The target is a site-specific integrase from Bacillota, possibly just one domain of it.

Target sequence: MVQQIVLPIKDSNILKNVQETLLNSFRAGRRNYTIFQLGKATLLRVSDVMQLKKSDVFTADGTIKQNTFIHDQKTGKANTLYLKPVHADLLDYYDWLQQQNLISEWLFPSIQHPERHITEKQFYKVMAKVGDLLGINYLGTHTMRKTGAYRVYMQSNYNIGLVMQLLNHSSEAMTLTYLGLDQASRETILDQINFG

Starting binder sequence: SLSPEELRLLLRAYRAGKALAKMKPEDDDDPSREGVVNFALKLVETPRQEAAVRWVLRYVQRHPGVTYEQAVEAYQRHIQ

All structures and binding outcomes here are predictions from computed models of the interface, and none has been measured.

Would you expect E26T, in a loop of the binder, to help it engage the target?

Result: No, predicted engagement is about the same. E26 makes a backbone hydrogen bond with target Q112, whereas threonine only grazes that residue. Neither this bond nor the negative charge seems to count for much, and the starting design is kept.

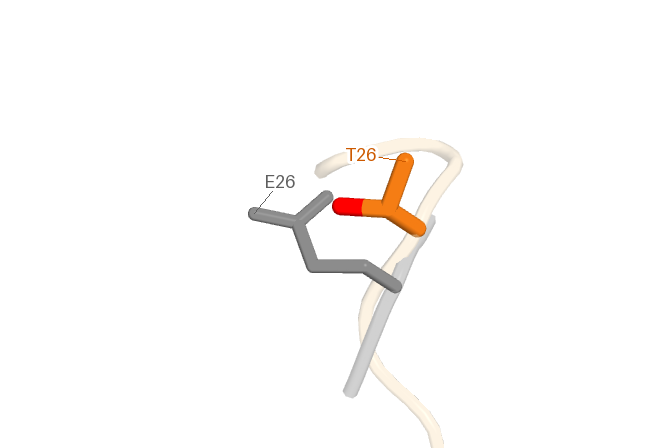
Binder mutation E26T, with no target residue near enough to draw; close-ups show old side chains in gray, new ones in orange and target residues in blue. Only one of the repeated predictions is pictured each time, with dashes for its possible hydrogen bonds; the discussion ignores those that don't recur across predictions.

True or false: R15M/F39L/K42Q, in the binder's first two helices, would favor binding.

Result: False; predicted binding is far worse. In the starting design, R15 lies against target L133, L134 and G135, F39 covers target T21, L133 and L134, and K42 forms a salt bridge with target E20. The variant removes two positive charges and an aromatic ring, and it cannot be placed reliably on the target. No single mutation can be blamed, and all are dropped.

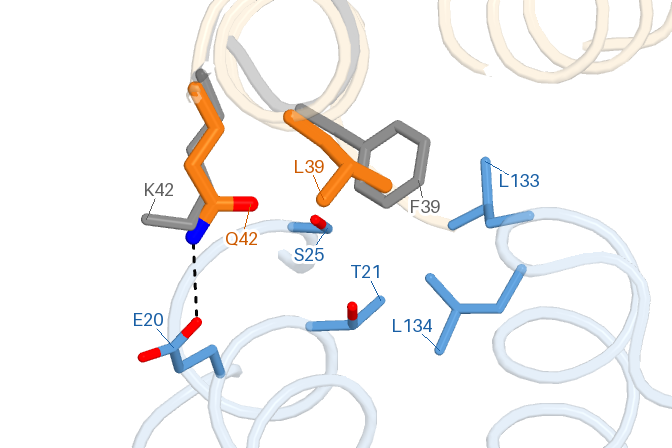
F39L and K42Q, with target E20, T21, S25, L133 and L134.

If F39I alone were made in the second helix, would binding suffer?

Result: Yes, it is predicted to suffer badly. The model no longer finds a trustworthy binding position. Isoleucine is hydrophobic too, but it is shorter and branches near the backbone, so it probably cannot cover the target's two leucines as the broad, flat ring does. F39 stays.

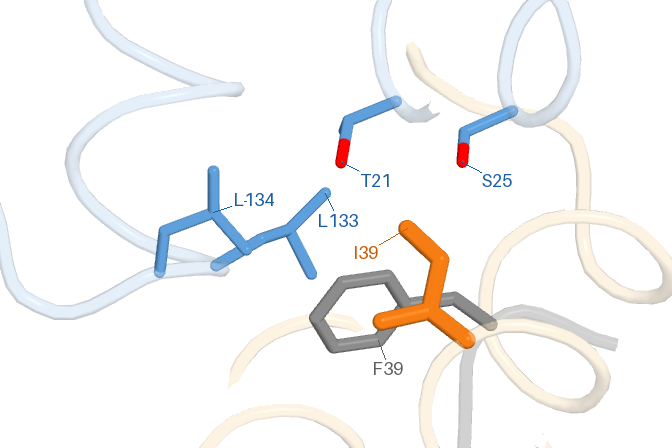
F39I, with target T21, S25, L133 and L134.

What happens to affinity when E26L/P31R/F39Q is introduced into the loop and second helix?

Result: Predicted affinity falls steeply. Binder P31 had rested against target F26 and K129, and the variant has no dependable pose. Arginine would bring a positive charge near that lysine, while glutamine puts a polar group in place of the F39 ring. Either could hurt, and neither can be separated from E26L, so we keep the starting design.

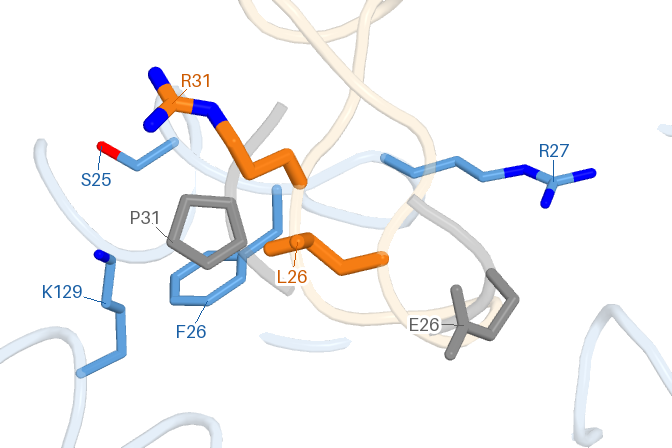
P31R and E26L, with target S25, F26, R27 and K129.

Would you expect D27I/D28L/F39L, again in the loop and second helix, to help the binder engage?

Result: No, it should hinder engagement severely. Binder D27 had a backbone hydrogen bond with target R27 and a salt bridge with target K129. Binder D28 paired with target R27 and lay against I111 and Q112. Hydrophobic replacements cannot make those salt bridges, and the model settles on no convincing complex. Losing F39 might explain that by itself, however. The variant is set aside.

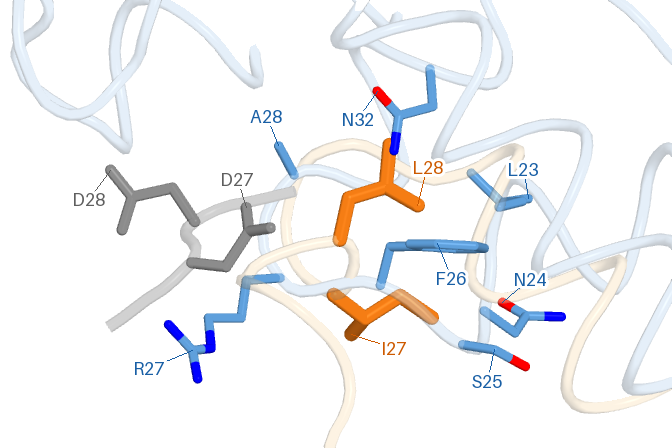
D28L and D27I in superimposed designs, with target residues including S25, F26, R27 and A28.

True or false: K22R/D28N/Y68F, spread over the first helix, the loop and the fourth helix, would favor binding.

Result: True; predicted binding improves. The contacts do not explain why. The salt bridge from binder K22 to target D132 fades to a marginal contact with arginine. N28 gives up the salt bridge to target R27 and only brushes R27 and Q112, while position 68 has no consistent contact as either residue. We cannot credit any one mutation, but those two salt bridges appear dispensable. This variant becomes the best design so far.

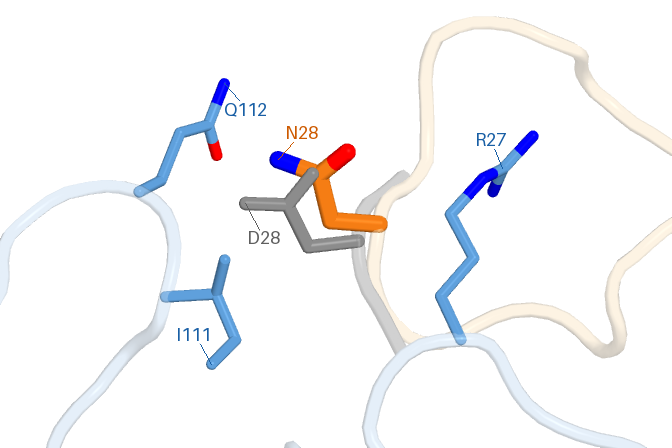
D28N, with target R27, I111 and Q112.

If N28A/D29E/S32Q were made in the loop of this design, would binding suffer?

Result: Yes, the predicted loss is large. Binder D29 had a salt bridge with target R31 and a hydrogen bond with Q122, and binder S32 was hydrogen bonded to target S25, backbone to backbone. The binder now adopts a different pose: A28 and E29 make no lasting contact, and Q32 lies against target P85, bonding to its backbone. Glutamate preserves the charge and glutamine the polarity, so perhaps the longer side chains fit the original site poorly, though N28A may contribute. None is carried forward.

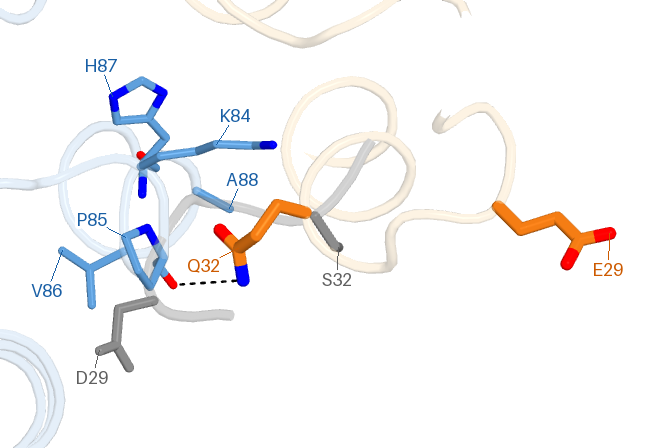
S32Q and D29E in superimposed designs, with target K84, P85, V86, H87 and A88.

What happens to affinity when P31Y is introduced into the same loop?

Result: Predicted affinity rises. Tyrosine keeps proline's contacts with target F26 and K129, extends to L133, and adds a hydrogen bond to the backbone of K129. Its ring suits this largely nonpolar surface, which includes the lysine's hydrocarbon stem. Binder P25 and D30 also gain backbone hydrogen bonds with target R27, and binder S32 meets target F26, suggesting that the whole loop sits more snugly. P31Y joins the best design so far.

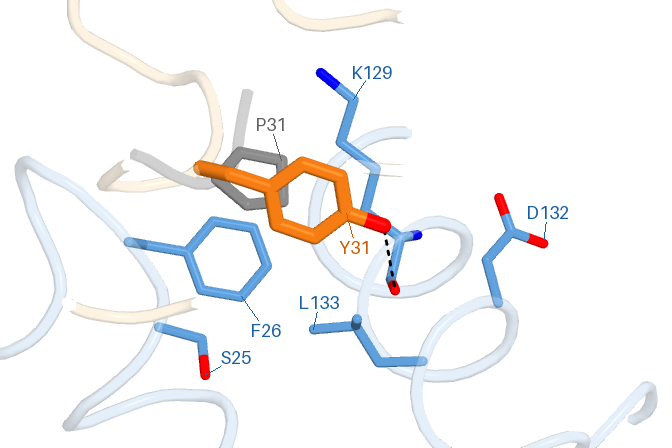
P31Y, with target S25, F26, K129, D132 and L133.

Would you expect A16I, in the first helix, to help the binder engage?

Result: No, it should hinder engagement greatly. Alanine only skims target L133, while isoleucine presses against it. Binder V36 also gains contact with L133, R22 pairs with target D132, and Y31 adds a backbone hydrogen bond with target R27, but binder R15 loses its hold on L133. The added bulk may disturb how the helix sits, although the contacts hardly account for so large a drop. A16 stays.

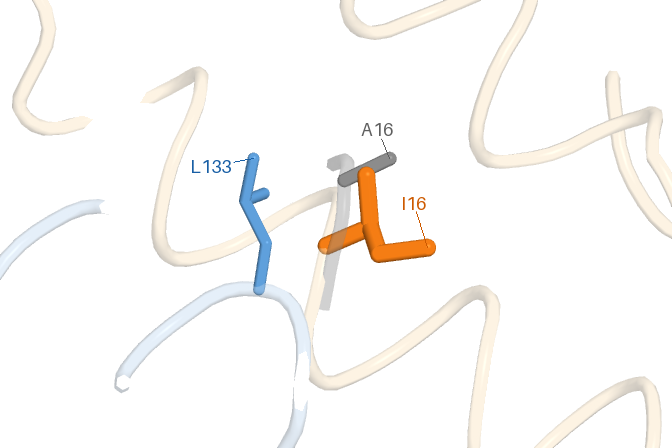
A16I, with target L133.

True or false: relative to the best design so far, F39V in the second helix would favor binding.

Result: False; it is predicted to disfavor binding. Phenylalanine spans target L133 and L134, whereas valine reaches only L133. Binder V36 picks up L133 and K42 bonds to target N17, but binder D27 loses its backbone bond with target R27. As with isoleucine, a smaller side chain seems to cover the patch less well. The penalty is milder here, perhaps because the rest of the binder has changed. F39 is retained.

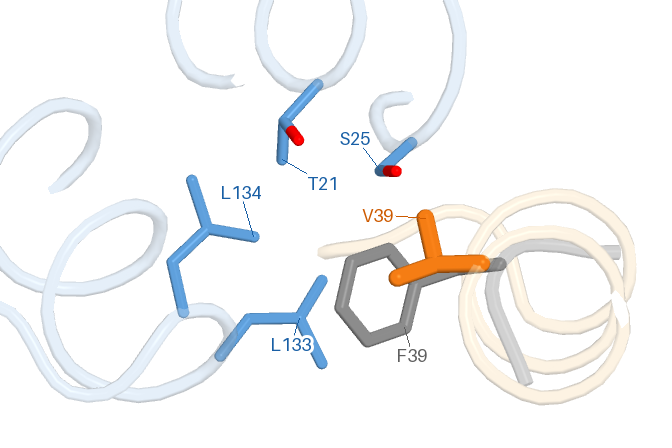
F39V, with target T21, S25, L133 and L134.

If V36R were made, one helical turn before F39, would binding suffer?

Result: Yes, it is expected to suffer heavily. Valine sits just within reach of target S25 and L133. Arginine bonds to the backbone of S25 and lies along L133, and binder R22, D30 and F39 gain contacts with target D132, F26 and T21, respectively. Yet binder P25 and D27 lose their backbone bonds with target R27, and N28 leaves target I111, which it touches in the best design so far. Fitting in a long, charged side chain may pry that part of the loop away. V36 stays.

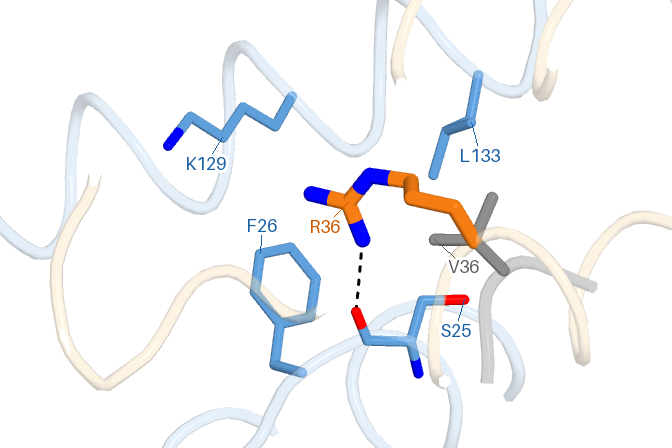
V36R, with target S25, F26, K129 and L133.

What happens to affinity when P25E is introduced into the loop?

Result: Predicted affinity holds steady. Glutamate keeps the backbone hydrogen bond with target R27 and adds a salt bridge to it, while binder Y31 gains a backbone bond with the same arginine. The new charge pair may barely repay the cost of shedding water and losing proline's rigidity. The mutation is not adopted.

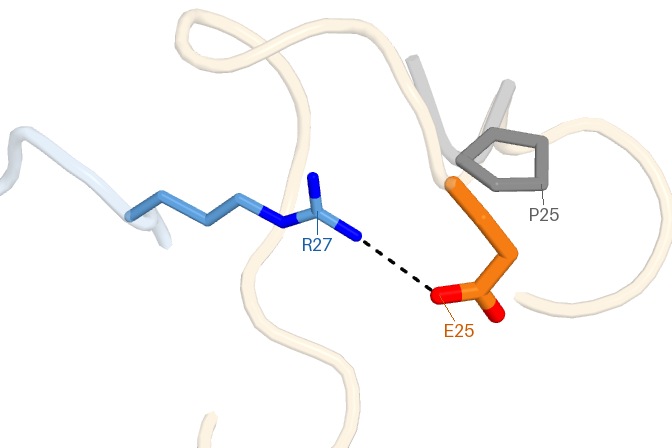
P25E, with target R27.

Would you expect D27E, also in the loop, to help the binder engage?

Result: No, modelled engagement is essentially unchanged. Both acids make a backbone hydrogen bond with target R27, and binder Y31 again gains one. A bond through the backbone plausibly depends little on side-chain length. We keep D27.

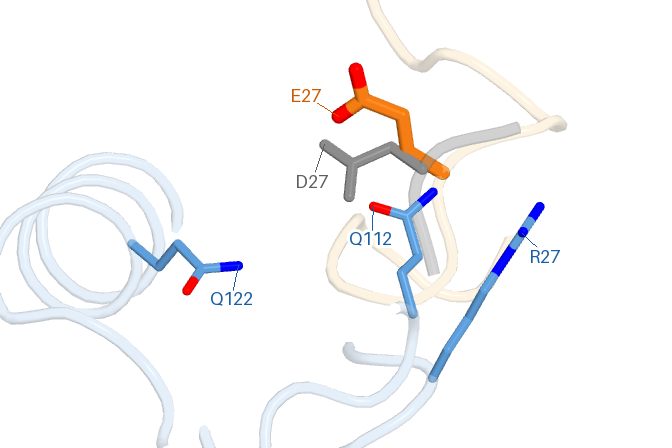
D27E, with target R27, Q112 and Q122.

True or false: A16P/N28Y/G35S, across the first two helices and the loop, would favor binding.

Result: False; predicted binding is much weaker. Binder A16 had lightly touched target L133, N28 had rested on target I111, and G35 had skirted target N24 and S25. The variant yields no credible docking. Proline can break a helix, and tyrosine and serine add bulk close to the target, but these possible causes cannot be told apart. All are discarded.

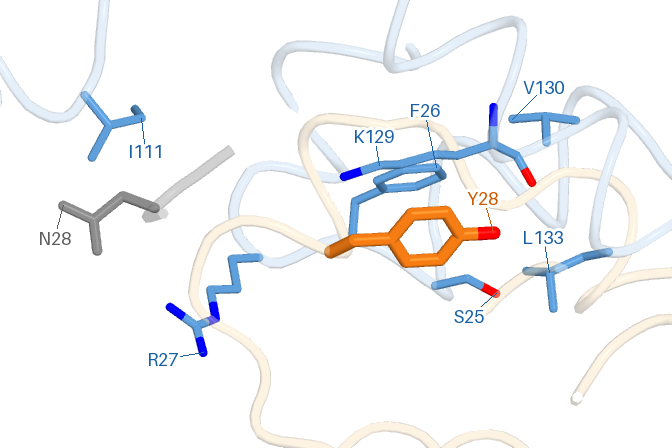
N28Y in superimposed designs, with target residues including F26, R27, I111 and K129.

If A16R/S32R/K42L were made in those same three segments, would binding suffer?

Result: Yes, the model predicts a severe loss. Binder S32 had nestled against target F26 and R27 while bonding to the S25 backbone, and the variant's position is now uncertain. Arginine could crowd that spot and repel target R27, A16R adds bulk beside target L133, and K42L removes the salt bridge with target E20. Their shares are unknown, and none is kept.

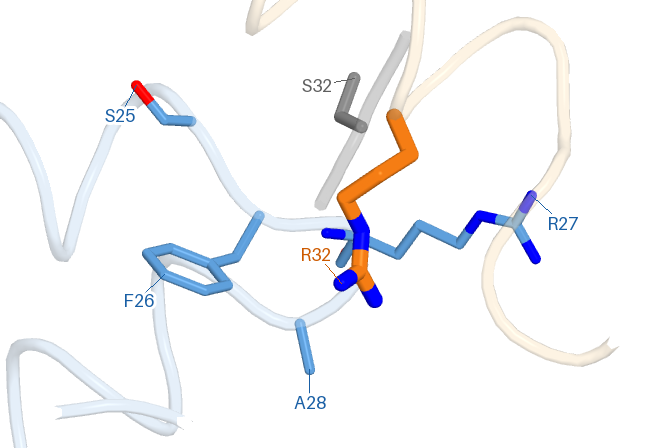
S32R in superimposed designs, with target S25, F26, R27 and A28.

The best design overall carries K22R/D28N/P31Y/Y68F. It is predicted to bind far better than the starting design, with a confidently modelled interface.

Final binder sequence: SLSPEELRLLLRAYRAGKALARMKPEDNDDYSREGVVNFALKLVETPRQEAAVRWVLRYVQRHPGVTFEQAVEAYQRHIQ

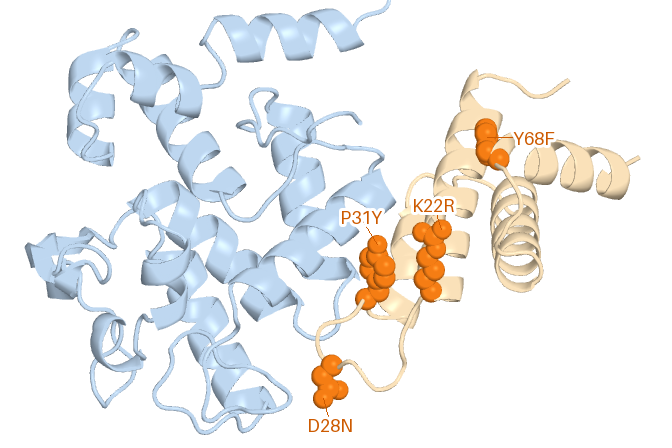
The whole final complex, with the target in pale blue, the binder in pale orange and side chains that differ from the start as orange spheres.

So what does this target want from a binder? The predictions favor aromatic side chains at two binder positions: phenylalanine at 39, over target L133 and L134, and tyrosine at 31, against target F26, K129 and L133. Binder R15 borders the same leucine patch.

They also favor a closely seated loop. Binder P25, D27 and D30 make backbone hydrogen bonds with target R27, the small S32 bonds to target S25, and N28 rests on target I111. Binder D29, D30 and K42 supply opposite charges to target R31, K129 and E20, respectively, though none of these salt bridges is tested alone. Positions 25, 26 and 27 each tolerate the single mutation tried there, without a predicted gain.

The predictions argue against replacing F39 with a smaller aliphatic residue and against putting isoleucine at 16 or arginine at 36. Longer side chains at 32 also fare poorly, though only in combinations. In these models an extra contact is no guarantee of better binding, especially when it costs contacts elsewhere.